Nanobody variants against a carboxymuconolactone decarboxylase-like domain-containing protein

The starting design is a 115-residue nanobody (VHH) modelled against helices and the N-terminal segment of a bacterial carboxymuconolactone decarboxylase-like domain-containing protein.

Target: MPRQTAPRALTSVAPKLVELTDDVLFGDVWERTELSPRDRSLVTVTALAALYRTEQLGFHLELALANGLTKEELGEALTHLAFYAGWPSAMTAVAQLKSIAEEPEGPNS

Starting design: QLQLVESGGGLVQAGGSMRLSCAASRNIGLYEMGWHRQAPGKQRELVAKISFSSADYADSVKGRFTISRDNTKNTVYLQMNSLKVEDTAVYYCAAYNADIGNTYWGQGTQVTVSS

Folding the sequences together gives this model.
Amino acid sequence: MPRQTAPRALTSVAPKLVELTDDVLFGDVWERTELSPRDRSLVTVTALAALYRTEQLGFHLELALANGLTKEELGEALTHLAFYAGWPSAMTAVAQLKSIAEEPEGPNS
Amino acid sequence: QLQLVESGGGLVQAGGSMRLSCAASRNIGLYEMGWHRQAPGKQRELVAKISFSSADYADSVKGRFTISRDNTKNTVYLQMNSLKVEDTAVYYCAAYNADIGNTYWGQGTQVTVSS
Repeated sequence: MPRQTAPRALTSVAPKLVELTDDVLFGDVWERTELSPRDRSLVTVTALAALYRTEQLGFHLELALANGLTKEELGEALTHLAFYAGWPSAMTAVAQLKSIAEEPEGPNS
Repeated sequence: QLQLVESGGGLVQAGGSMRLSCAASRNIGLYEMGWHRQAPGKQRELVAKISFSSADYADSVKGRFTISRDNTKNTVYLQMNSLKVEDTAVYYCAAYNADIGNTYWGQGTQVTVSS
């Protein structure tokens, strides 16, 4: 009988891509020690920002903060990126960073 | 690929406490984790979510439930206190990663709160 652990919406369309993403990208590449998780996050955030991948960018900005990058360091990286990858992409990424790294006024978390 | 297995469910009296565990087959540090529940005849609803740095809760459980994660054990917990009959449901562990765009689900564990 098939295990009923996790239905996978994209598996019906691209099962190999889902498998490679899970087992290789996250299960291997992200675990390699030649770059720290912090440095991997910086590479990933800059690539996603440059390519205008806003859904994945938000997730990876949160992961980057958890991996030890600061709001200030990410802001500087995006400022640098503007001169190489384009101003609108960098500004969109800065806006996402603000919404993720700065809490809404009022609540304490 | 990532697999999730819930445990810890069972029968408990109203006002009691219970802790659910979710064991993951690999490093959960790259996933946002959560607990959902589904009562009979109802849609599955988010109960608690823990991102990489913060936790968030449904209003109906805020102050009573606590989600936590131990990345060294690849395990996520849901501590449920002051349980009510309305909390009776199957509880599912979930993992999300935006690069995949999918949610991974466990098999679920039944929680039954008797009055």

Numbering is sequential along each chain and follows no antibody scheme. Binder Leu30, Phe52, Asn97, Ala98 and Asp99 cover a largely hydrophobic surface around target Phe26, Phe59 and Leu63, while binder Arg26 forms salt bridges with target Asp22 and Asp23. All structures and binding outcomes here are computational predictions, not measurements. Each trial is compared with the parent sequence, the best design up to that point.

Trial 1. N97H and N102P replace one asparagine resting on target Phe26 and Phe59 and another grazing target residues 8–11 and Val18. Introducing them decreases predicted affinity. No reliable pose emerges, although proline may restrict the shape of CDR3.

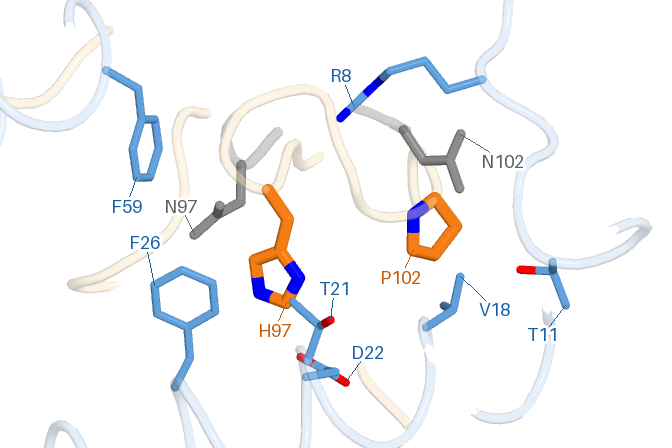
N97H and N102P (old side chains gray, new orange) are shown with target residues (blue) including Arg8, Phe26 and Phe59. Only one of the repeated predictions is pictured each time, with dashes for its possible hydrogen bonds; the text counts only contacts that most of the models share.

Trial 2. F52V shrinks a side chain covering target Phe59, Glu62, Leu63 and Ala66, and N97D charges one lying against target Phe26 and Phe59. The pair lowers predicted affinity. The binder cannot be placed confidently, but burying a carboxylate beside aromatic rings could be costly.

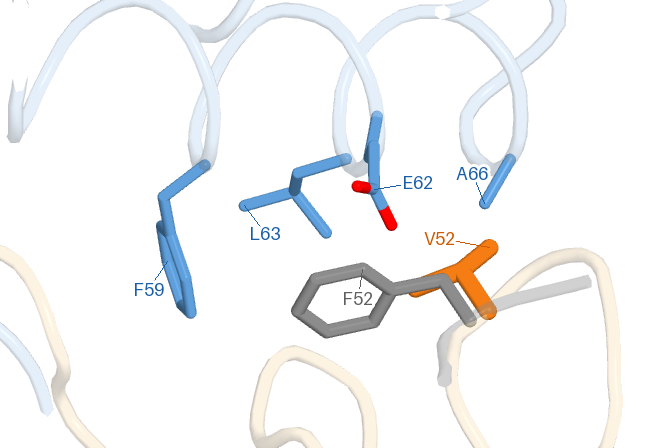
F52V is overlaid on the parent pose beside target Phe59, Glu62, Leu63 and Ala66.

Trial 3. N27Y replaces a hydrogen-bond partner of target Glu31, and F52M puts a flexible chain in place of the ring against target Phe59 and Leu63. The variant is predicted to bind more loosely. Its pose is too uncertain to explain why.

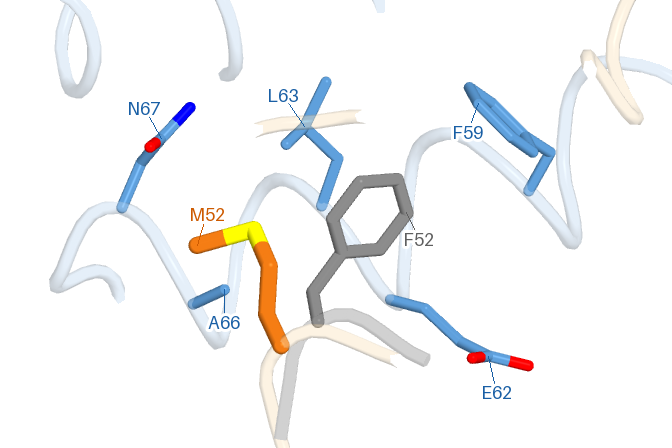
F52M is overlaid on the parent pose near target Phe59, Leu63 and Asn67.

Trial 4. D99T alters the aspartate that contacts target Phe26 and hydrogen-bonds to His60, while N102I alters a light contact near target Leu10. For predicted binding, the pair is detrimental. No dependable pose results, though losing the carboxylate at target His60 may contribute.

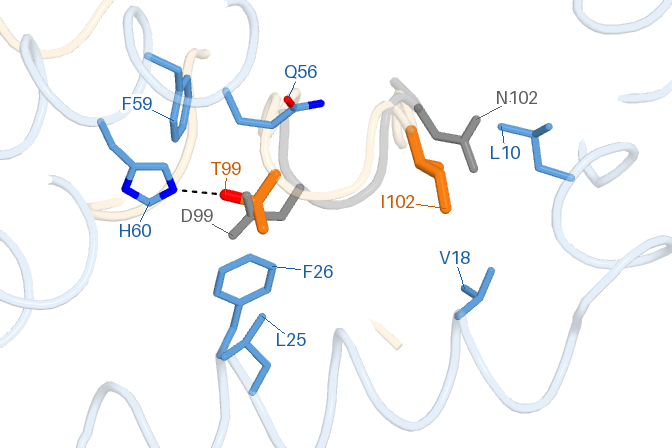
D99T and N102I are shown with target Leu10, Val18, Phe26 and His60.

Trial 5. E32K reverses a charge that grazes target Phe59, and F52L replaces the ring spanning target Phe59, Glu62, Leu63 and Ala66. Introducing them leaves predicted affinity about unchanged, and the parent sequence stays. In a shifted pose, Lys32 lies against target Phe59 and Leu52 keeps all but Ala66. Polar contacts gained and lost around target Asp22 may cancel out.

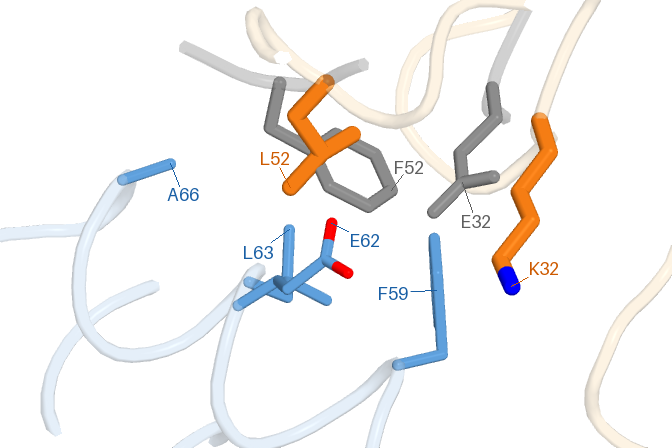
E32K and F52L are shown with target Phe59, Glu62, Leu63 and Ala66.

Trial 6. F52M, at the contact with target Phe59 and Leu63, is paired with Y104H, at a tyrosine that brushes target Asp22. Together they lower predicted affinity. Without a trustworthy pose, the cause remains unclear.

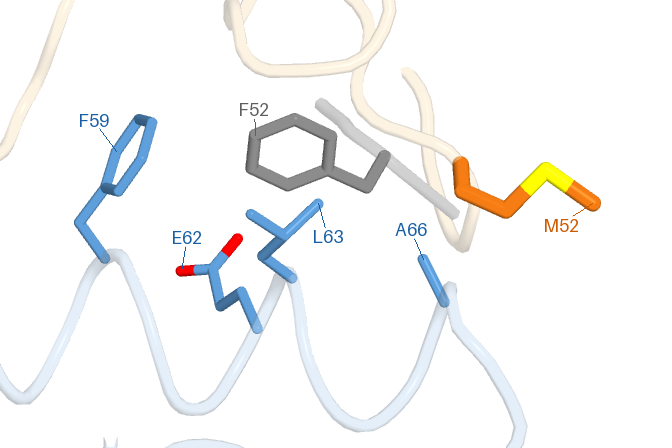
F52M is overlaid on the parent pose beside target Phe59, Glu62, Leu63 and Ala66.

Trial 7. Y31N shortens a hydrogen-bond partner of target Asp22, and A98S adds a hydroxyl to the methyl against target Phe59. The binder is expected to hold the target more loosely. Its placement is uncertain, but shorter reach or added polarity at a hydrophobic contact could be responsible.

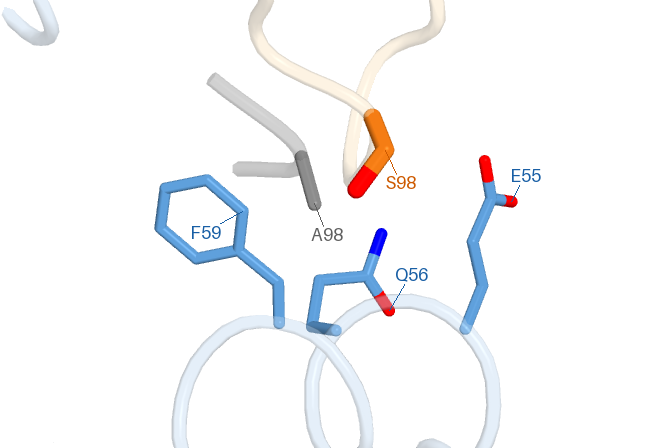
A98S is overlaid on the parent pose near target Glu55, Gln56 and Phe59.

Trial 8. L30F enlarges the residue against target Phe26, Trp30 and Leu63, while F52V shrinks the one against target Phe59, Glu62, Leu63 and Ala66. For predicted binding, the pair is beneficial, and it enters the parent sequence. Phe30 keeps the leucine's partners, and Val52 gives up target Ala66 but hydrogen-bonds through its backbone to target Glu62. The pose shifts, bringing binder Tyr104 onto target Val18 and Asp22, while binder Arg26 loses its salt bridge to Asp22. An aromatic ring may fit the target's aromatic patch better, with valine allowing the shift.

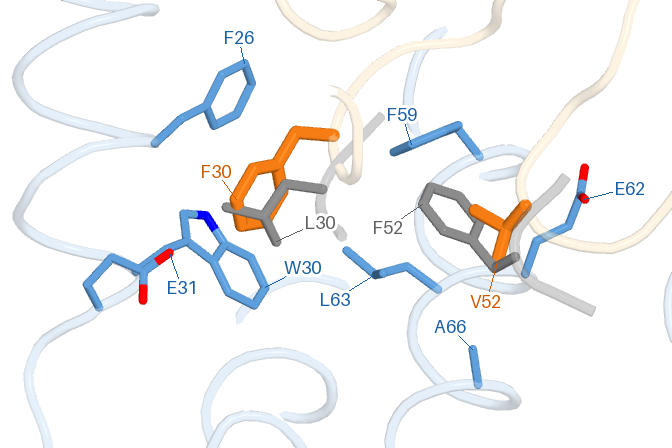
L30F and F52V are shown with target Phe26, Trp30, Phe59 and Leu63.

Trial 9. D99E lengthens the partner of target His60, and N102S shortens a residue that now hydrogen-bonds to the target Leu10 backbone and contacts Val18. Introducing them greatly decreases predicted affinity. No reliable pose remains, suggesting that one or both contacts depend on side-chain length.

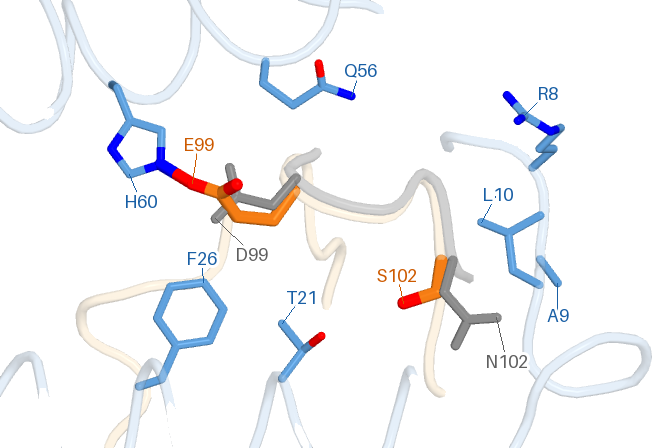
D99E and N102S are shown with target Leu10, Phe26, Gln56 and His60.

Trial 10. K49Y replaces a lysine with no stable target contact, and S54R a serine that just reaches target Glu62. The pair raises predicted affinity and is carried forward. Tyr49 only grazes target Gln4, whereas Arg54 lies against target Glu62 and Ile100. Binder Asn97 gains a hydrogen bond to target Asp22, and binder Val52 loses its own to Glu62. A long, positive side chain plausibly suits this acidic edge, although neither mutation is tested alone.

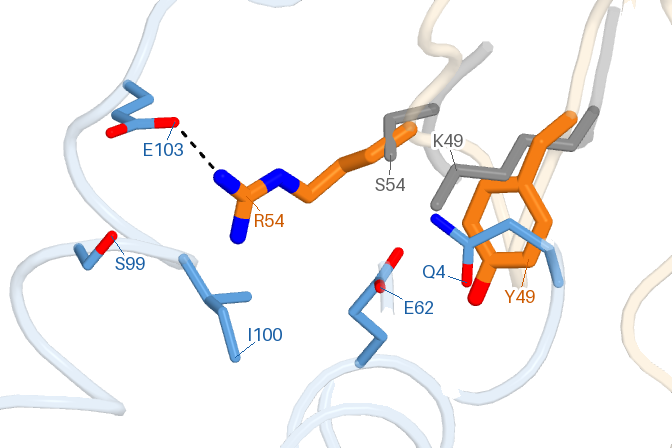
K49Y and S54R are shown with target Gln4, Glu62, Ile100 and Glu103.

Trial 11. Y49I changes the tyrosine near target Gln4, and T103F a threonine that rests on target Pro7 and hydrogen-bonds to the Arg8 backbone. The variant is predicted to bind more loosely. Ile49 meets target Arg3, and Phe103 covers target Gln4, Ala6 and Pro7, keeping only the main-chain hydrogen bond to Arg8. The extra packing may not repay the loss of the threonine hydroxyl.

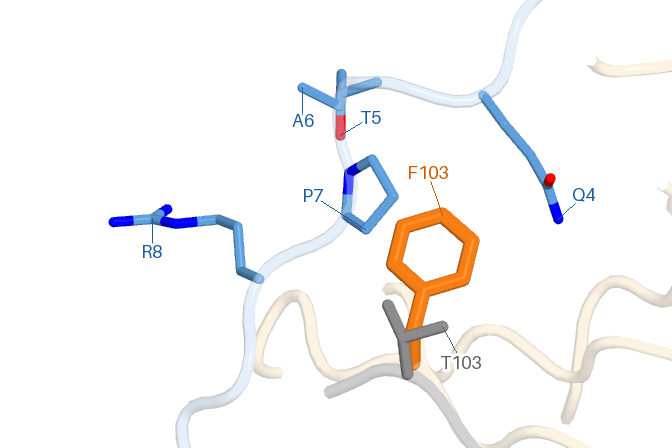
T103F is shown with target Gln4 through Arg8.

Trial 12. F30L restores leucine at the contact with target Phe26, Trp30 and Leu63, and N102D charges the asparagine at target Leu10 and Val18. For predicted binding, the pair is strongly detrimental. Leu30 here misses target Leu63, and Asp102 leaves Val18 while hydrogen-bonding to target Ala9, Leu10 and Thr11. Binder Thr103 also loses its side-chain bond to target Arg8. Reduced hydrophobic coverage and a partly buried charge may outweigh the new bonds.

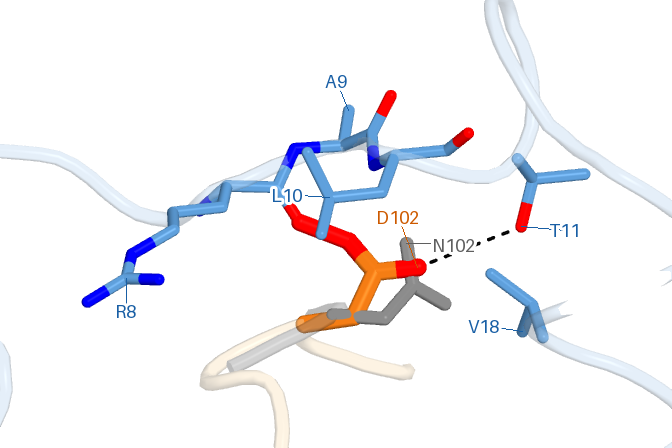
N102D is shown with target Arg8 through Thr11 and Val18.

Trial 13. E32Y replaces a glutamate that now forms a salt bridge with target Arg3 and contacts Phe59, and S53G trims a residue whose backbone bonds to target Glu62. Introducing them increases predicted affinity, and both join the parent sequence. Tyr32 spans target Gln4, Thr5 and Phe59, binder Tyr96 also reaches Thr5, and Gly53 makes only glancing contacts. The new ring may help hold the target's N-terminal segment beside the main patch.

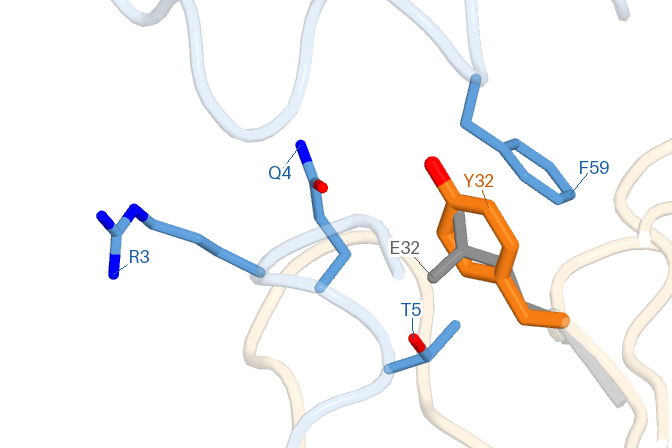
E32Y is shown with target Arg3, Gln4, Thr5 and Phe59.

Trial 14. G53A adds a methyl where glycine skims target Glu62, Glu105 and Ser109, and A98D charges the residue against target Phe59. The pair sharply lowers predicted affinity. Ala53 remains peripheral, while Asp98 trades its packing for salt bridges to target Arg3 and Arg8. Binder Tyr32 loses target Gln4 and Thr5, so the bridges may come at the expense of more useful packing.

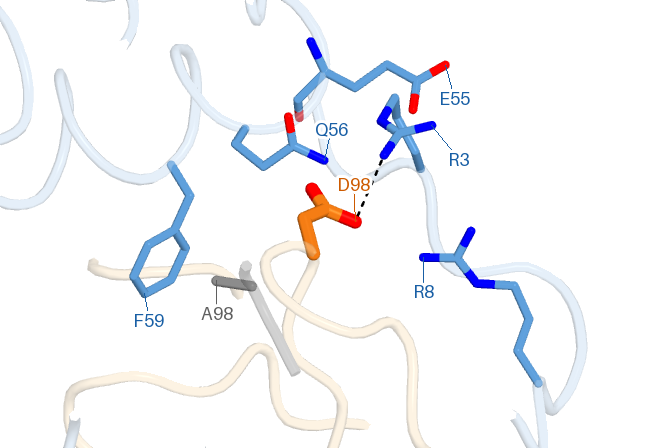
A98D is shown with target Arg3, Arg8, Gln56 and Phe59.

Trial 15. Y32T removes the ring spanning target Gln4, Thr5 and Phe59, and S51K replaces a hydrogen-bond partner of target Glu62. The variant is predicted to bind far more loosely. Lys51 forms a salt bridge with Glu62, but Thr32 scarcely reaches Phe59, and binder Tyr49 and Tyr96 both lose Thr5. Disruption of this tyrosine cluster is a likely cause.

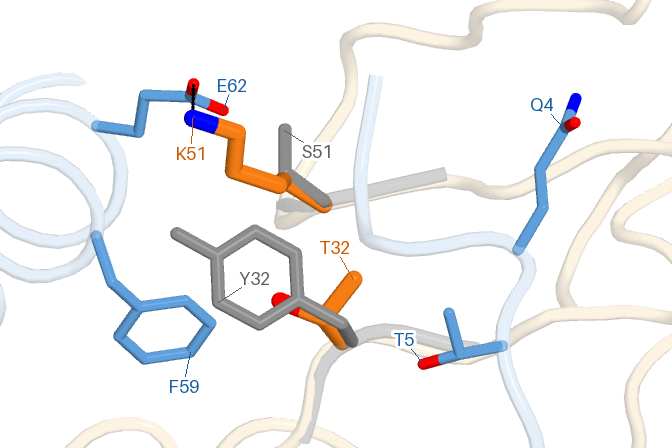
Y32T and S51K are shown with target Gln4, Thr5, Phe59 and Glu62.

Trial 16. R54H shortens an arginine that contacts target Glu62 and Glu105 and bonds to the backbone of target Ile100 and Glu103. Y104R replaces the tyrosine at target Val18 and Asp22. For predicted binding, the pair is strongly detrimental. His54 only hydrogen-bonds to Glu62, and Arg104 forms a salt bridge with Asp22 but leaves Val18. Binder Tyr32 and Tyr49 also lose target Thr5, and these scattered losses probably outweigh the new charge pair.

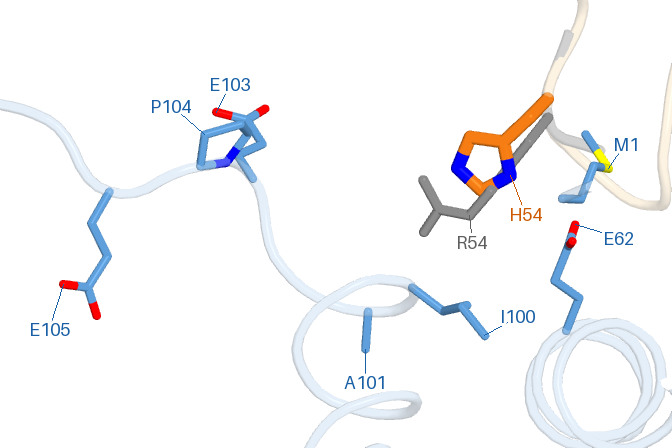
R54H is shown with target Glu62, Ile100, Glu103 and Glu105.

The best design overall comes from trial 13 and carries L30F, E32Y, K49Y, F52V, S53G and S54R. It is predicted to bind far better than the starting design, with moderate confidence in the modelled interface.

Final design: QLQLVESGGGLVQAGGSMRLSCAASRNIGFYYMGWHRQAPGKQRELVAYISVGRADYADSVKGRFTISRDNTKNTVYLQMNSLKVEDTAVYYCAAYNADIGNTYWGQGTQVTVSS

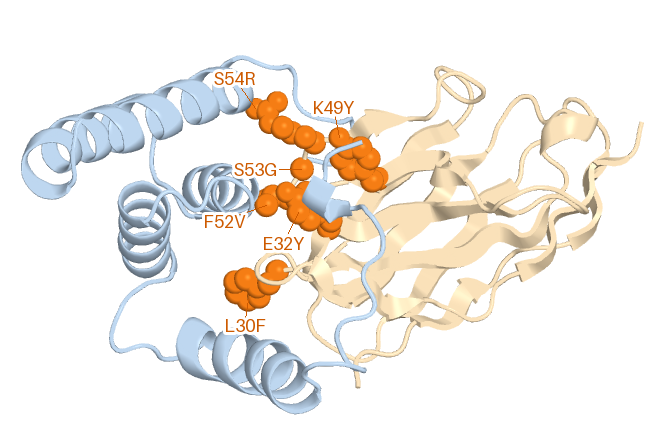
The final complex shows the target in pale blue and the binder in pale orange, with side chains that differ from the start as orange spheres.

Because every trial pairs mutations, preferences at single positions are inferences. At the hydrophobic center, the predictions favor an aromatic binder residue 30 against target Phe26, Trp30 and Leu63, with small nonpolar residues at 52 and 98 against target Phe59. They favor tyrosines at binder 32 and 49 along the target's N-terminal segment, and a long arginine at 54 reaching its acidic C-terminal region. The favored polar contacts pair binder Asp99 with target His60, binder Asn102 and Thr103 with the target backbone, and binder Tyr31, Asn97 and Tyr104 with target Asp22. The predictions disfavor acids at binder 97, 98 and 102, resizing the CDR3 hydrogen-bonding residues, and gaining salt bridges at the cost of packing.